The site on this bacterial GIY-YIG domain-containing protein posed a problem of mixed chemistry. Leucines and aromatic rings lay among lysines, arginine and asparagines, spread over strands, helices and loops. A partner, here a nanobody of 121 residues, had to cover nonpolar surface while leaving the neighbouring polar groups with water or a hydrogen-bonding partner.

Target sequence: MFFYVYILLSLKNGSLYIGFTTDLRKRFKQHNNGESEATKSFRPYTLIHYEAFLSEKDAKNREEYLKSGYGRRTIKKLLQNYLK

Starting nanobody: QWQLVESGGGLVQAGGSLRLSCTASGFSFSNFILAWYRQTAGNEREWVAFIVPSNETDYAKSVKGRFTISRDNAKNTVYLQMNSLKPEDTAVYYCATPRFNVIRLKLYTYWGQGTPVTVSS

Computed backbone of the complex, before any changes:
Amino acid sequence: MFFYVYILLSLKNGSLYIGFTTDLRKRFKQHNNGESEATKSFRPYTLIHYEAFLSEKDAKNREEYLKSGYGRRTIKKLLQNYLK
Amino acid sequence: QWQLVESGGGLVQAGGSLRLSCTASGFSFSNFILAWYRQTAGNEREWVAFIVPSNETDYAKSVKGRFTISRDNAKNTVYLQMNSLKPEDTAVYYCATPRFNVIRLKLYTYWGQGTPVTVSS
Repeated sequence: MFFYVYILLSLKNGSLYIGFTTDLRKRFKQHNNGESEATKSFRPYTLIHYEAFLSEKDAKNREEYLKSGYGRRTIKKLLQNYLK
Repeated sequence: QWQLVESGGGLVQAGGSLRLSCTASGFSFSNFILAWYRQTAGNEREWVAFIVPSNETDYAKSVKGRFTISRDNAKNTVYLQMNSLKPEDTAVYYCATPRFNVIRLKLYTYWGQGTPVTVSS
């Protein structure tokens, strides 16, 4: 069983959303269907990055890191050629 | 200069079909996200569909199952096939290429001028 940390990009305003799930496909569709208050207003989103972990704790730690200021620098490097 | 030009709009009866086209000039859009939006008077633009470079697609709930987005990279053209049209589909339809610059954390969207679609009952 994998635990996923994922990054969505809003095609409305360019904002990033970082989340955690055990079912990546289902959770992504929930976001674009308007089933999350956090992302509802800036739909649509596209999935731009995900990471899979065997440990829930490691996935949660990664989610927290990616939401931090240092995590944003990591995201820039991971995606430096995306839509370039 | 980058340019997006929509065509194929018009007047159609409810239950009918219409195919919109959008042709890009000044760039090859094979590596870009392509999207359709629509707008009614007094309202903000509403997302309709997008297609990513890998040809994965997604649709607004209101059009899923009725509309199909596709692309022809050789013709630098994106299409919106609209079936089972309803009066609430009446809008000006816009082609767009939303891009994200990760280094600047800034979204750039290039818009066409729009093509009007009217669905009469």

Every structure and binding outcome described here came from computation, not experiment. Each round altered the parent sequence, meaning the best design up to that point, and was judged against it. Residues are numbered sequentially along each chain, not by an antibody scheme, and all substitutions were in the binder.

## Round 1: Glu56Phe and Ile103Arg

Glu56Phe and Ile103Arg were evaluated together and helped predicted binding. In CDR2, Glu56 had made no steady contact, whereas Phe56 rested against target Phe28. In CDR3, Ile103 had only grazed target Lys76, and Arg103 formed a backbone hydrogen bond to it. Either the aromatic pairing or the hydrogen bond could have supplied the gain. Both substitutions entered the parent sequence.

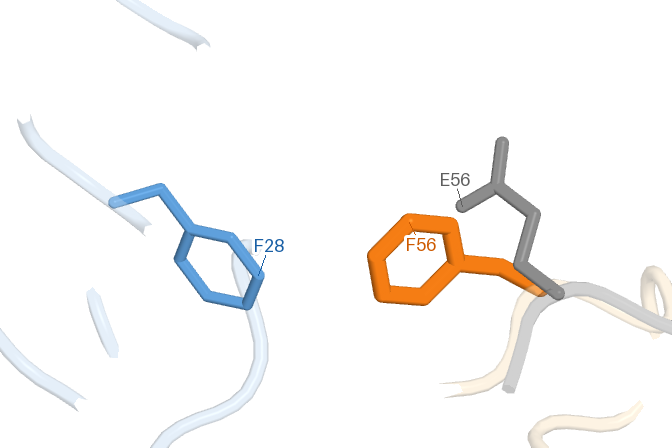
Glu56Phe beside target Phe28, with the old side chain gray, the new one orange and target residues blue. Only one of the repeated predictions is pictured each time, with dashes for its possible hydrogen bonds; some don't hold up in repeat predictions, and the text doesn't count them.

## Round 2: Asn31Tyr

For predicted binding, Asn31Tyr was detrimental. Both side chains at this CDR1 position merely brushed Leu83 and Lys84 at the end of the target chain. The larger ring gained nothing, though the contacts did not explain the loss. Asn31 stayed.

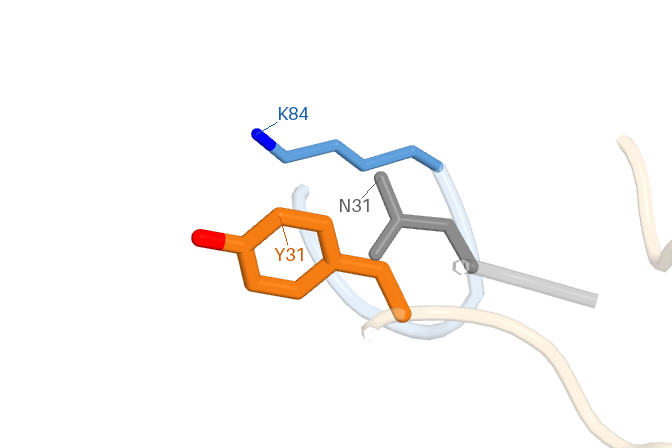
Asn31Tyr with target Lys84.

## Round 3: Pro53Ile

Pro53Ile was a loss for modelled binding and was dropped. Pro53 in CDR2 had lain against target Leu83, but isoleucine found no stable contact. Binder Ile33 also lost that leucine, while binder Phe100 picked it up. Proline restricts its own backbone, so it may have held the loop in a shape that received Leu83 well.

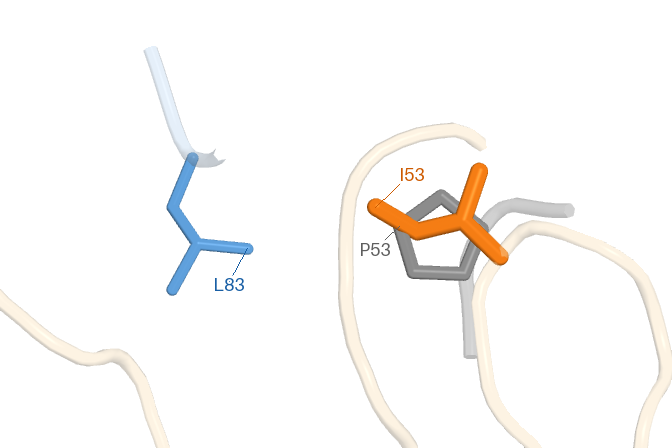
Pro53Ile with target Leu83.

## Round 4: Arg104Thr and Leu105Met

The variant with Arg104Thr and Leu105Met looked like a wash in the prediction. Position 104 in CDR3 had no lasting contact with either side chain. Leu105 had touched target Arg72 and Lys76, while Met105 touched Leu16 and Lys76. Two neutral changes could not be told from two opposing ones, and the parent sequence stood.

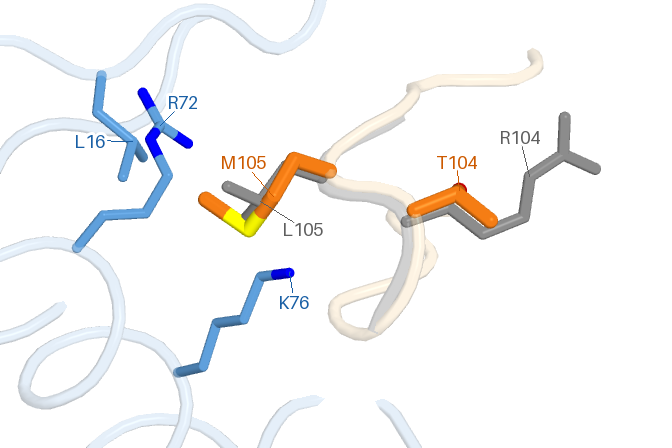
Leu105Met and Arg104Thr with target Leu16, Arg72 and Lys76.

## Round 5: Val102Asp

With Val102Asp, predicted binding suffered severely. Val102 in CDR3 had nestled against the target's helical Lys76 and Leu79, and the variant could not be placed reliably on the target. The cost of stripping water from a carboxylate beside a leucine was a plausible cause, even with a lysine nearby. Valine was kept.

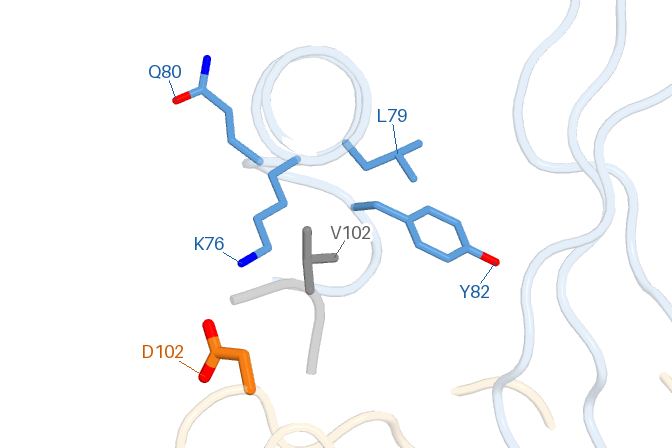
Val102Asp laid onto the parent's pose, with target Lys76, Leu79, Gln80 and Tyr82.

## Round 6: Leu105Met

Evaluated alone, Leu105Met helped computed binding and joined the parent sequence. Methionine again kept target Lys76 and exchanged Arg72 for Leu16. Its longer, unbranched side chain probably reached that strand leucine more easily. By comparison, Arg104Thr appeared to have cancelled this benefit in round 4, despite having no steady contact of its own.

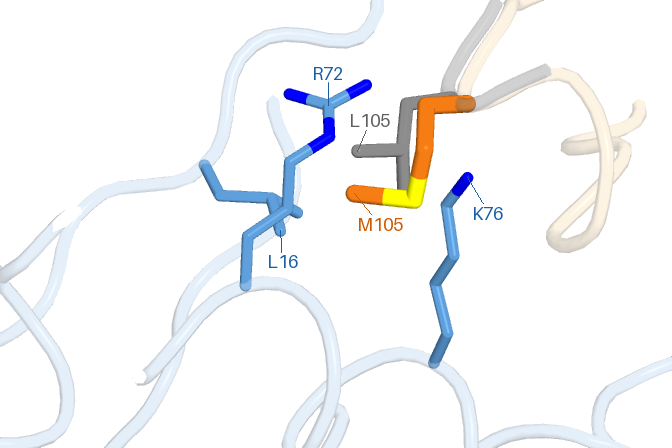
Leu105Met with target Leu16, Arg72 and Lys76.

## Round 7: Asn31Ser and Asp58Phe

Together, Asn31Ser and Asp58Phe were strongly detrimental to predicted binding, and neither was retained. In the current parent, Asn31 donated a hydrogen bond to the backbone of target Lys84, while the shorter serine had no steady partner. Phe58 in CDR2 lay against target Phe28 and Asn32 but gave up the aspartate's hydrogen bond to Asn32.

Elsewhere, binder Phe50 lost target Tyr45 and Thr46, and binder Ile33 lost Leu83. New contacts from binder Arg99 to the target's Lys84 backbone and from Val102 to target Gln80 evidently did not compensate. The damage could not be assigned to either substitution alone.

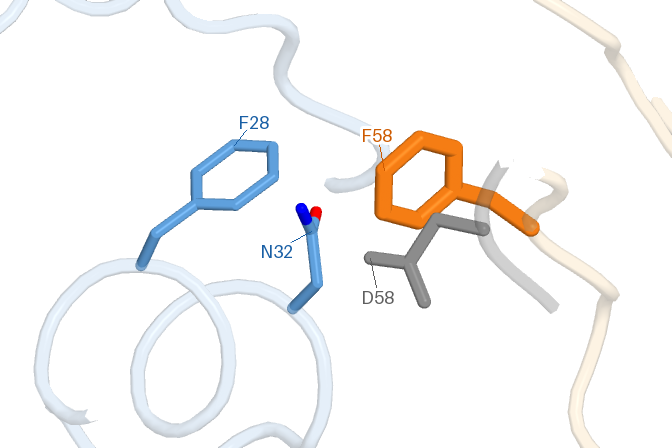
Asp58Phe with target Phe28 and Asn32.

## Round 8: Val102Asn

Val102Asn was a large loss for modelled binding and was discarded. Valine's packing against target Lys76, Leu79 and Tyr82 gave way to a hydrogen bond with the Gln80 backbone. Binder Asn31, Pro53 and Met105 also lost contacts, although Phe100 gained target Leu83. A polar bond seemed a poor exchange for the nonpolar fit.

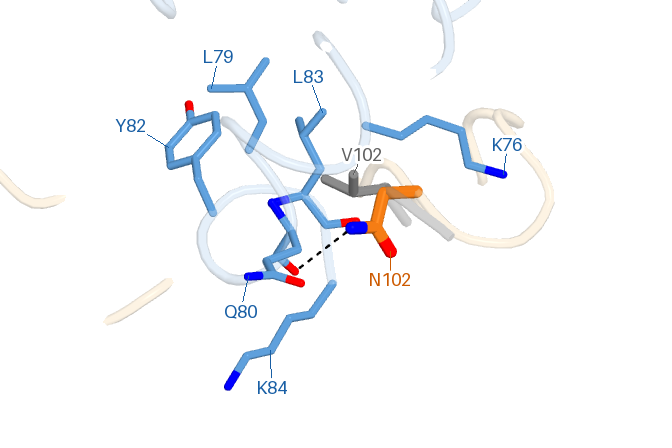
Val102Asn with target Lys76, Leu79, Gln80 and Tyr82 through Lys84.

## Round 9: Val102Phe

The Val102Phe variant looked like a long step backward in the prediction. Where valine had fitted against target Lys76, Leu79 and Tyr82, phenylalanine yielded no trustworthy arrangement of the complex. Nonpolar character was apparently insufficient, and the rigid ring may have been hard to accommodate. The parent sequence was unchanged.

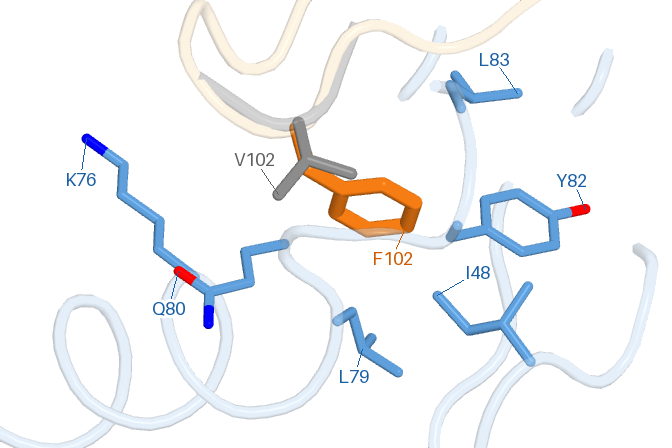
Val102Phe with target Ile48, Lys76, Leu79, Gln80, Tyr82 and Leu83.

## Round 10: Val102Leu

With Val102Leu, computed binding suffered, and valine again stayed. Leucine kept target Lys76 but traded Leu79 and Tyr82 for Leu83. Binder Ile33 and Pro53 both lost their hold on that residue, and Asn31 lost its hydrogen bond. An extra carbon and a shifted branch point seemed enough to disturb how the target's tail was held.

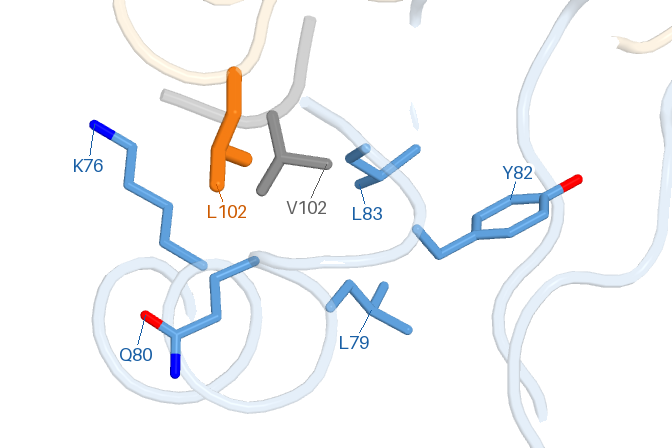
Val102Leu with target Lys76, Leu79, Gln80, Tyr82 and Leu83.

## Round 11: Val102Tyr

Val102Tyr, on evaluation, hurt predicted binding and was set aside. Tyrosine touched target Leu79 and Gln80 but left Lys76 and Tyr82, and the hydrogen bond from binder Asn31 was again absent. It cost less than phenylalanine, so size alone did not order the results. The series suggested a preference for valine's combination of compact shape and nonpolar surface.

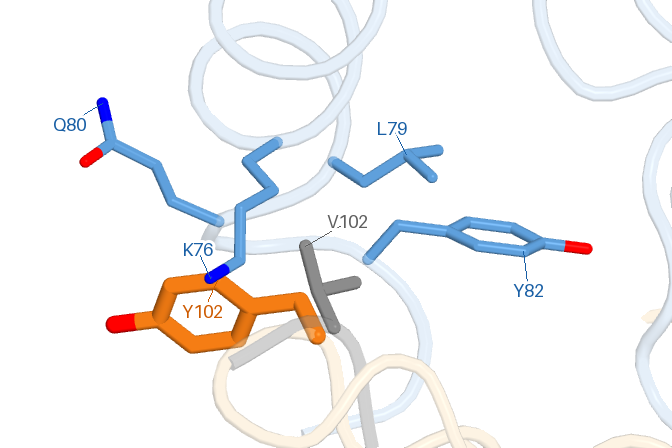
Val102Tyr with target Lys76, Leu79, Gln80 and Tyr82.

## Round 12: Pro98His

For predicted binding, Pro98His was highly beneficial, and it entered the parent sequence. Both residues at this CDR3 position leaned on target Leu11, so the direct contact did not explain the size of the gain. Binder Arg103 recovered its backbone hydrogen bond to target Lys76, while Leu107 lost target Lys12. Removing proline's backbone constraint may have let the loop settle better, or the imidazole may have covered Leu11 more fully.

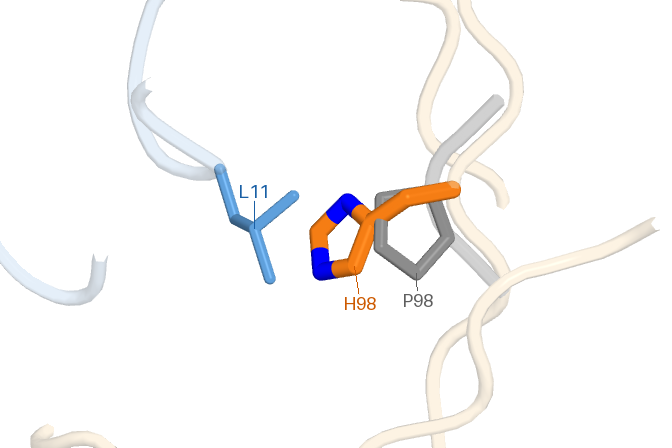
Pro98His with target Leu11.

## Round 13: Phe100Leu

Phe100Leu was a loss for computed binding and was not kept. The CDR3 phenylalanine had bridged target Leu9 and Tyr82. Leucine instead lay against target Leu83 and formed a hydrogen bond with it between backbones, while binder Arg99 lost its own bond to that residue, among other shifts. The broad ring probably spanned strand and tail in a way that leucine could not.

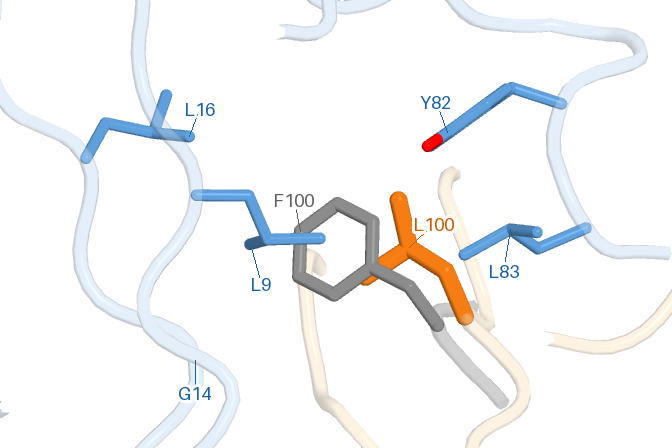
Phe100Leu with target Leu9, Gly14, Leu16, Tyr82 and Leu83.

## Round 14: Asp58Tyr

The Asp58Tyr variant looked about even with the parent in the prediction, so aspartate remained. Its hydrogen bond to target Asn32 was replaced by ring contact with Phe28, which binder Phe56 then no longer touched. Framework Trp47 gained target Asn32 and Arg43. Contacts seemed to have been redistributed without net benefit.

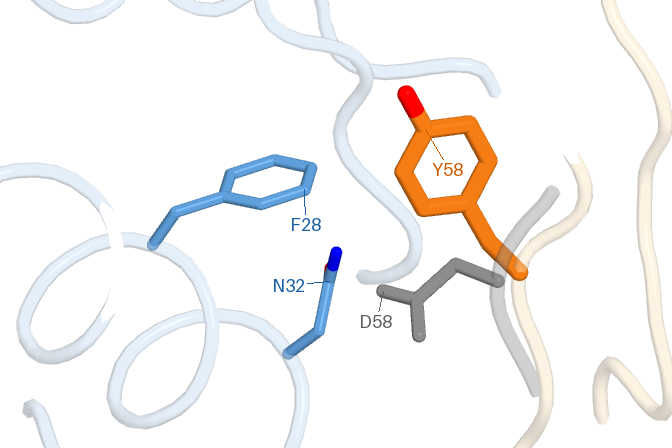
Asp58Tyr with target Phe28 and Asn32.

## Round 15: Leu107Met

With Leu107Met, modelled binding was essentially unaffected, and leucine was retained. Leu107 in CDR3 had covered target Leu11, Asn13 and Gly14, whereas methionine covered Leu9 and Leu11. Binder Phe100 took over target Gly14, and His98 gained a hydrogen bond to the Leu11 backbone. Neighbouring residues apparently made up for what was given up.

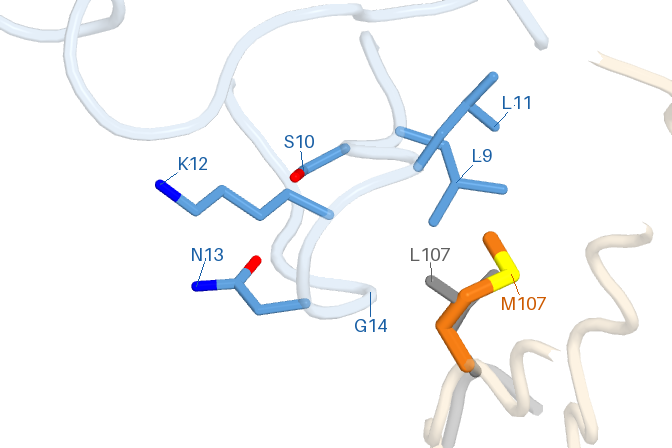
Leu107Met with the target segment from Leu9 to Gly14.

## Round 16: Asp58Glu

Asp58Glu was predicted to be binding-neutral and was not adopted. Glutamate preserved the charge but lay against target Phe28 instead of bonding to Asn32. As with tyrosine, the hydrogen bond appeared replaceable, which argued against blaming its loss alone for round 7.

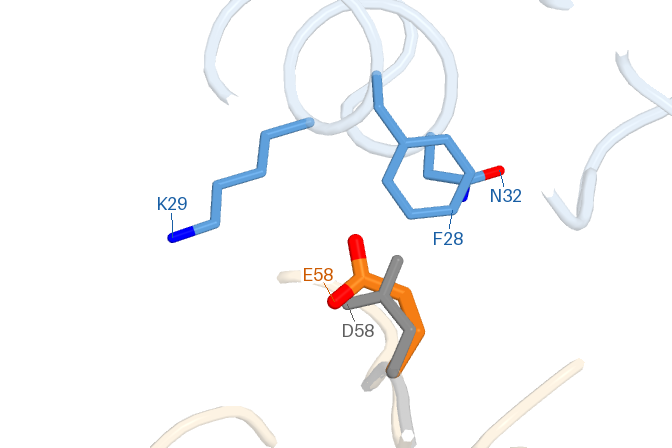
Asp58Glu with target Phe28, Lys29 and Asn32.

## Round 17: Asn31Asp and Phe56Glu

The pairing of Asn31Asp and Phe56Glu was detrimental to computed binding, and both were dropped. Asn31 had touched target Lys84 and bonded to its backbone. Aspartate, which lacks the amide donor, only skimmed Leu83. Glu56 gave up target Phe28, and binder Arg103 lost its bond to Lys76. Either substitution could have contributed.

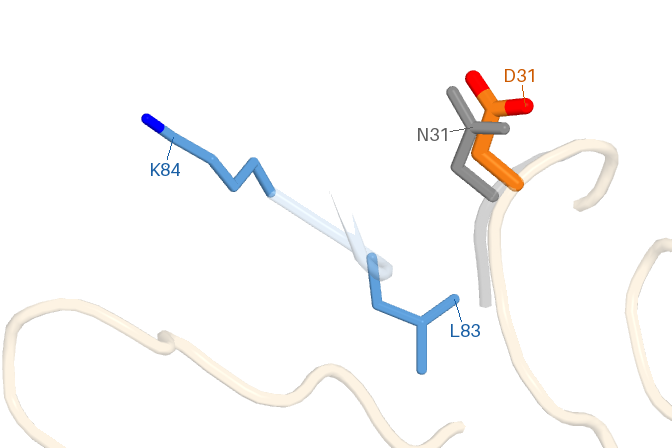
Asn31Asp with target Leu83 and Lys84.

## Round 18: Phe56Asp

Phe56Asp was binding-neutral in the model, and the parent sequence stood. Aspartate lost the contact with target Phe28 and made no steady replacement, so the aromatic pairing seemed dispensable in this background. That pointed tentatively to Asn31Asp as the liability in round 17, although aspartate and glutamate at position 56 need not behave alike.

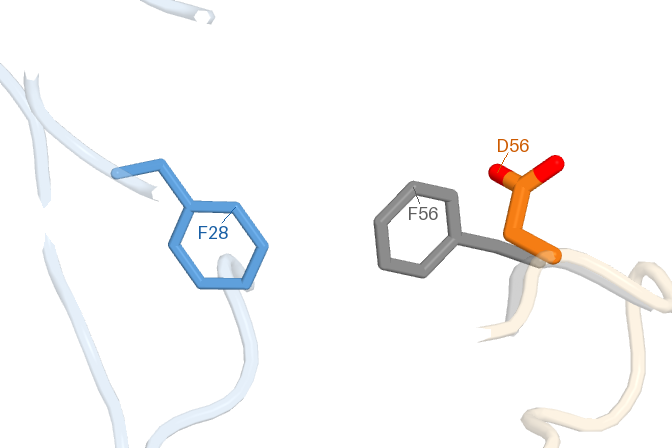
Phe56Asp with target Phe28.

## The resulting design

The best design was the one formed in round 12, carrying Glu56Phe, Pro98His, Ile103Arg and Leu105Met. Its predicted binding was far better than that of the start, and its interface was modelled with confidence.

Final nanobody: QWQLVESGGGLVQAGGSLRLSCTASGFSFSNFILAWYRQTAGNEREWVAFIVPSNFTDYAKSVKGRFTISRDNAKNTVYLQMNSLKPEDTAVYYCATHRFNVRRMKLYTYWGQGTPVTVSS

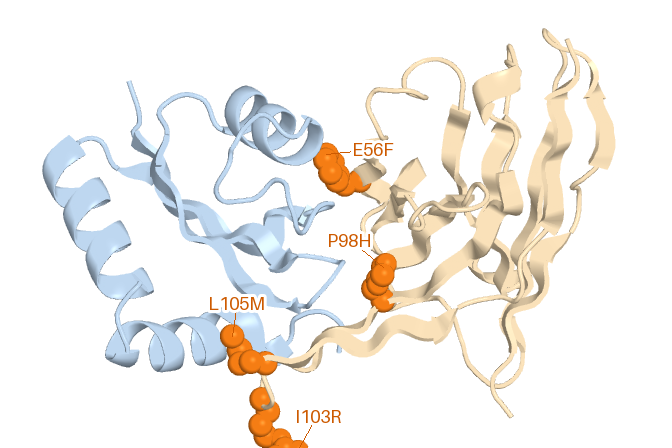
The final complex, with the target pale blue, the binder pale orange and the side chains that differ from the start as orange spheres.

## What the target asked of a binder

The predictions favored a closely fitted, largely nonpolar CDR3. They preferred compact valine at 102 against target Lys76 and Leu79, an aromatic ring at 100 across target Leu9 and Tyr82, and flexible methionine at 105 reaching target Leu16. Histidine at 98, beside target Leu11, was much preferred to proline. Binder Ile33, Trp47 and Phe50 extended the packing over target Leu11, Leu83 and Pro44 through Thr46, and framework Glu44 formed a salt bridge with target Lys12, but these positions were never varied.

The favored design also held the target's tail, with Pro53 against Leu83 and with Asn31 and Arg99 donating hydrogen bonds to its backbone. There was more latitude at binder position 56 (phenylalanine or aspartate), 58 (aspartate, glutamate or tyrosine) and 107 (leucine or methionine). The predictions argued against polar or larger residues at 102, leucine at 100, isoleucine at 53 and tyrosine at 31, and every variant that gave up Asn31, alone or in a pair, fared worse.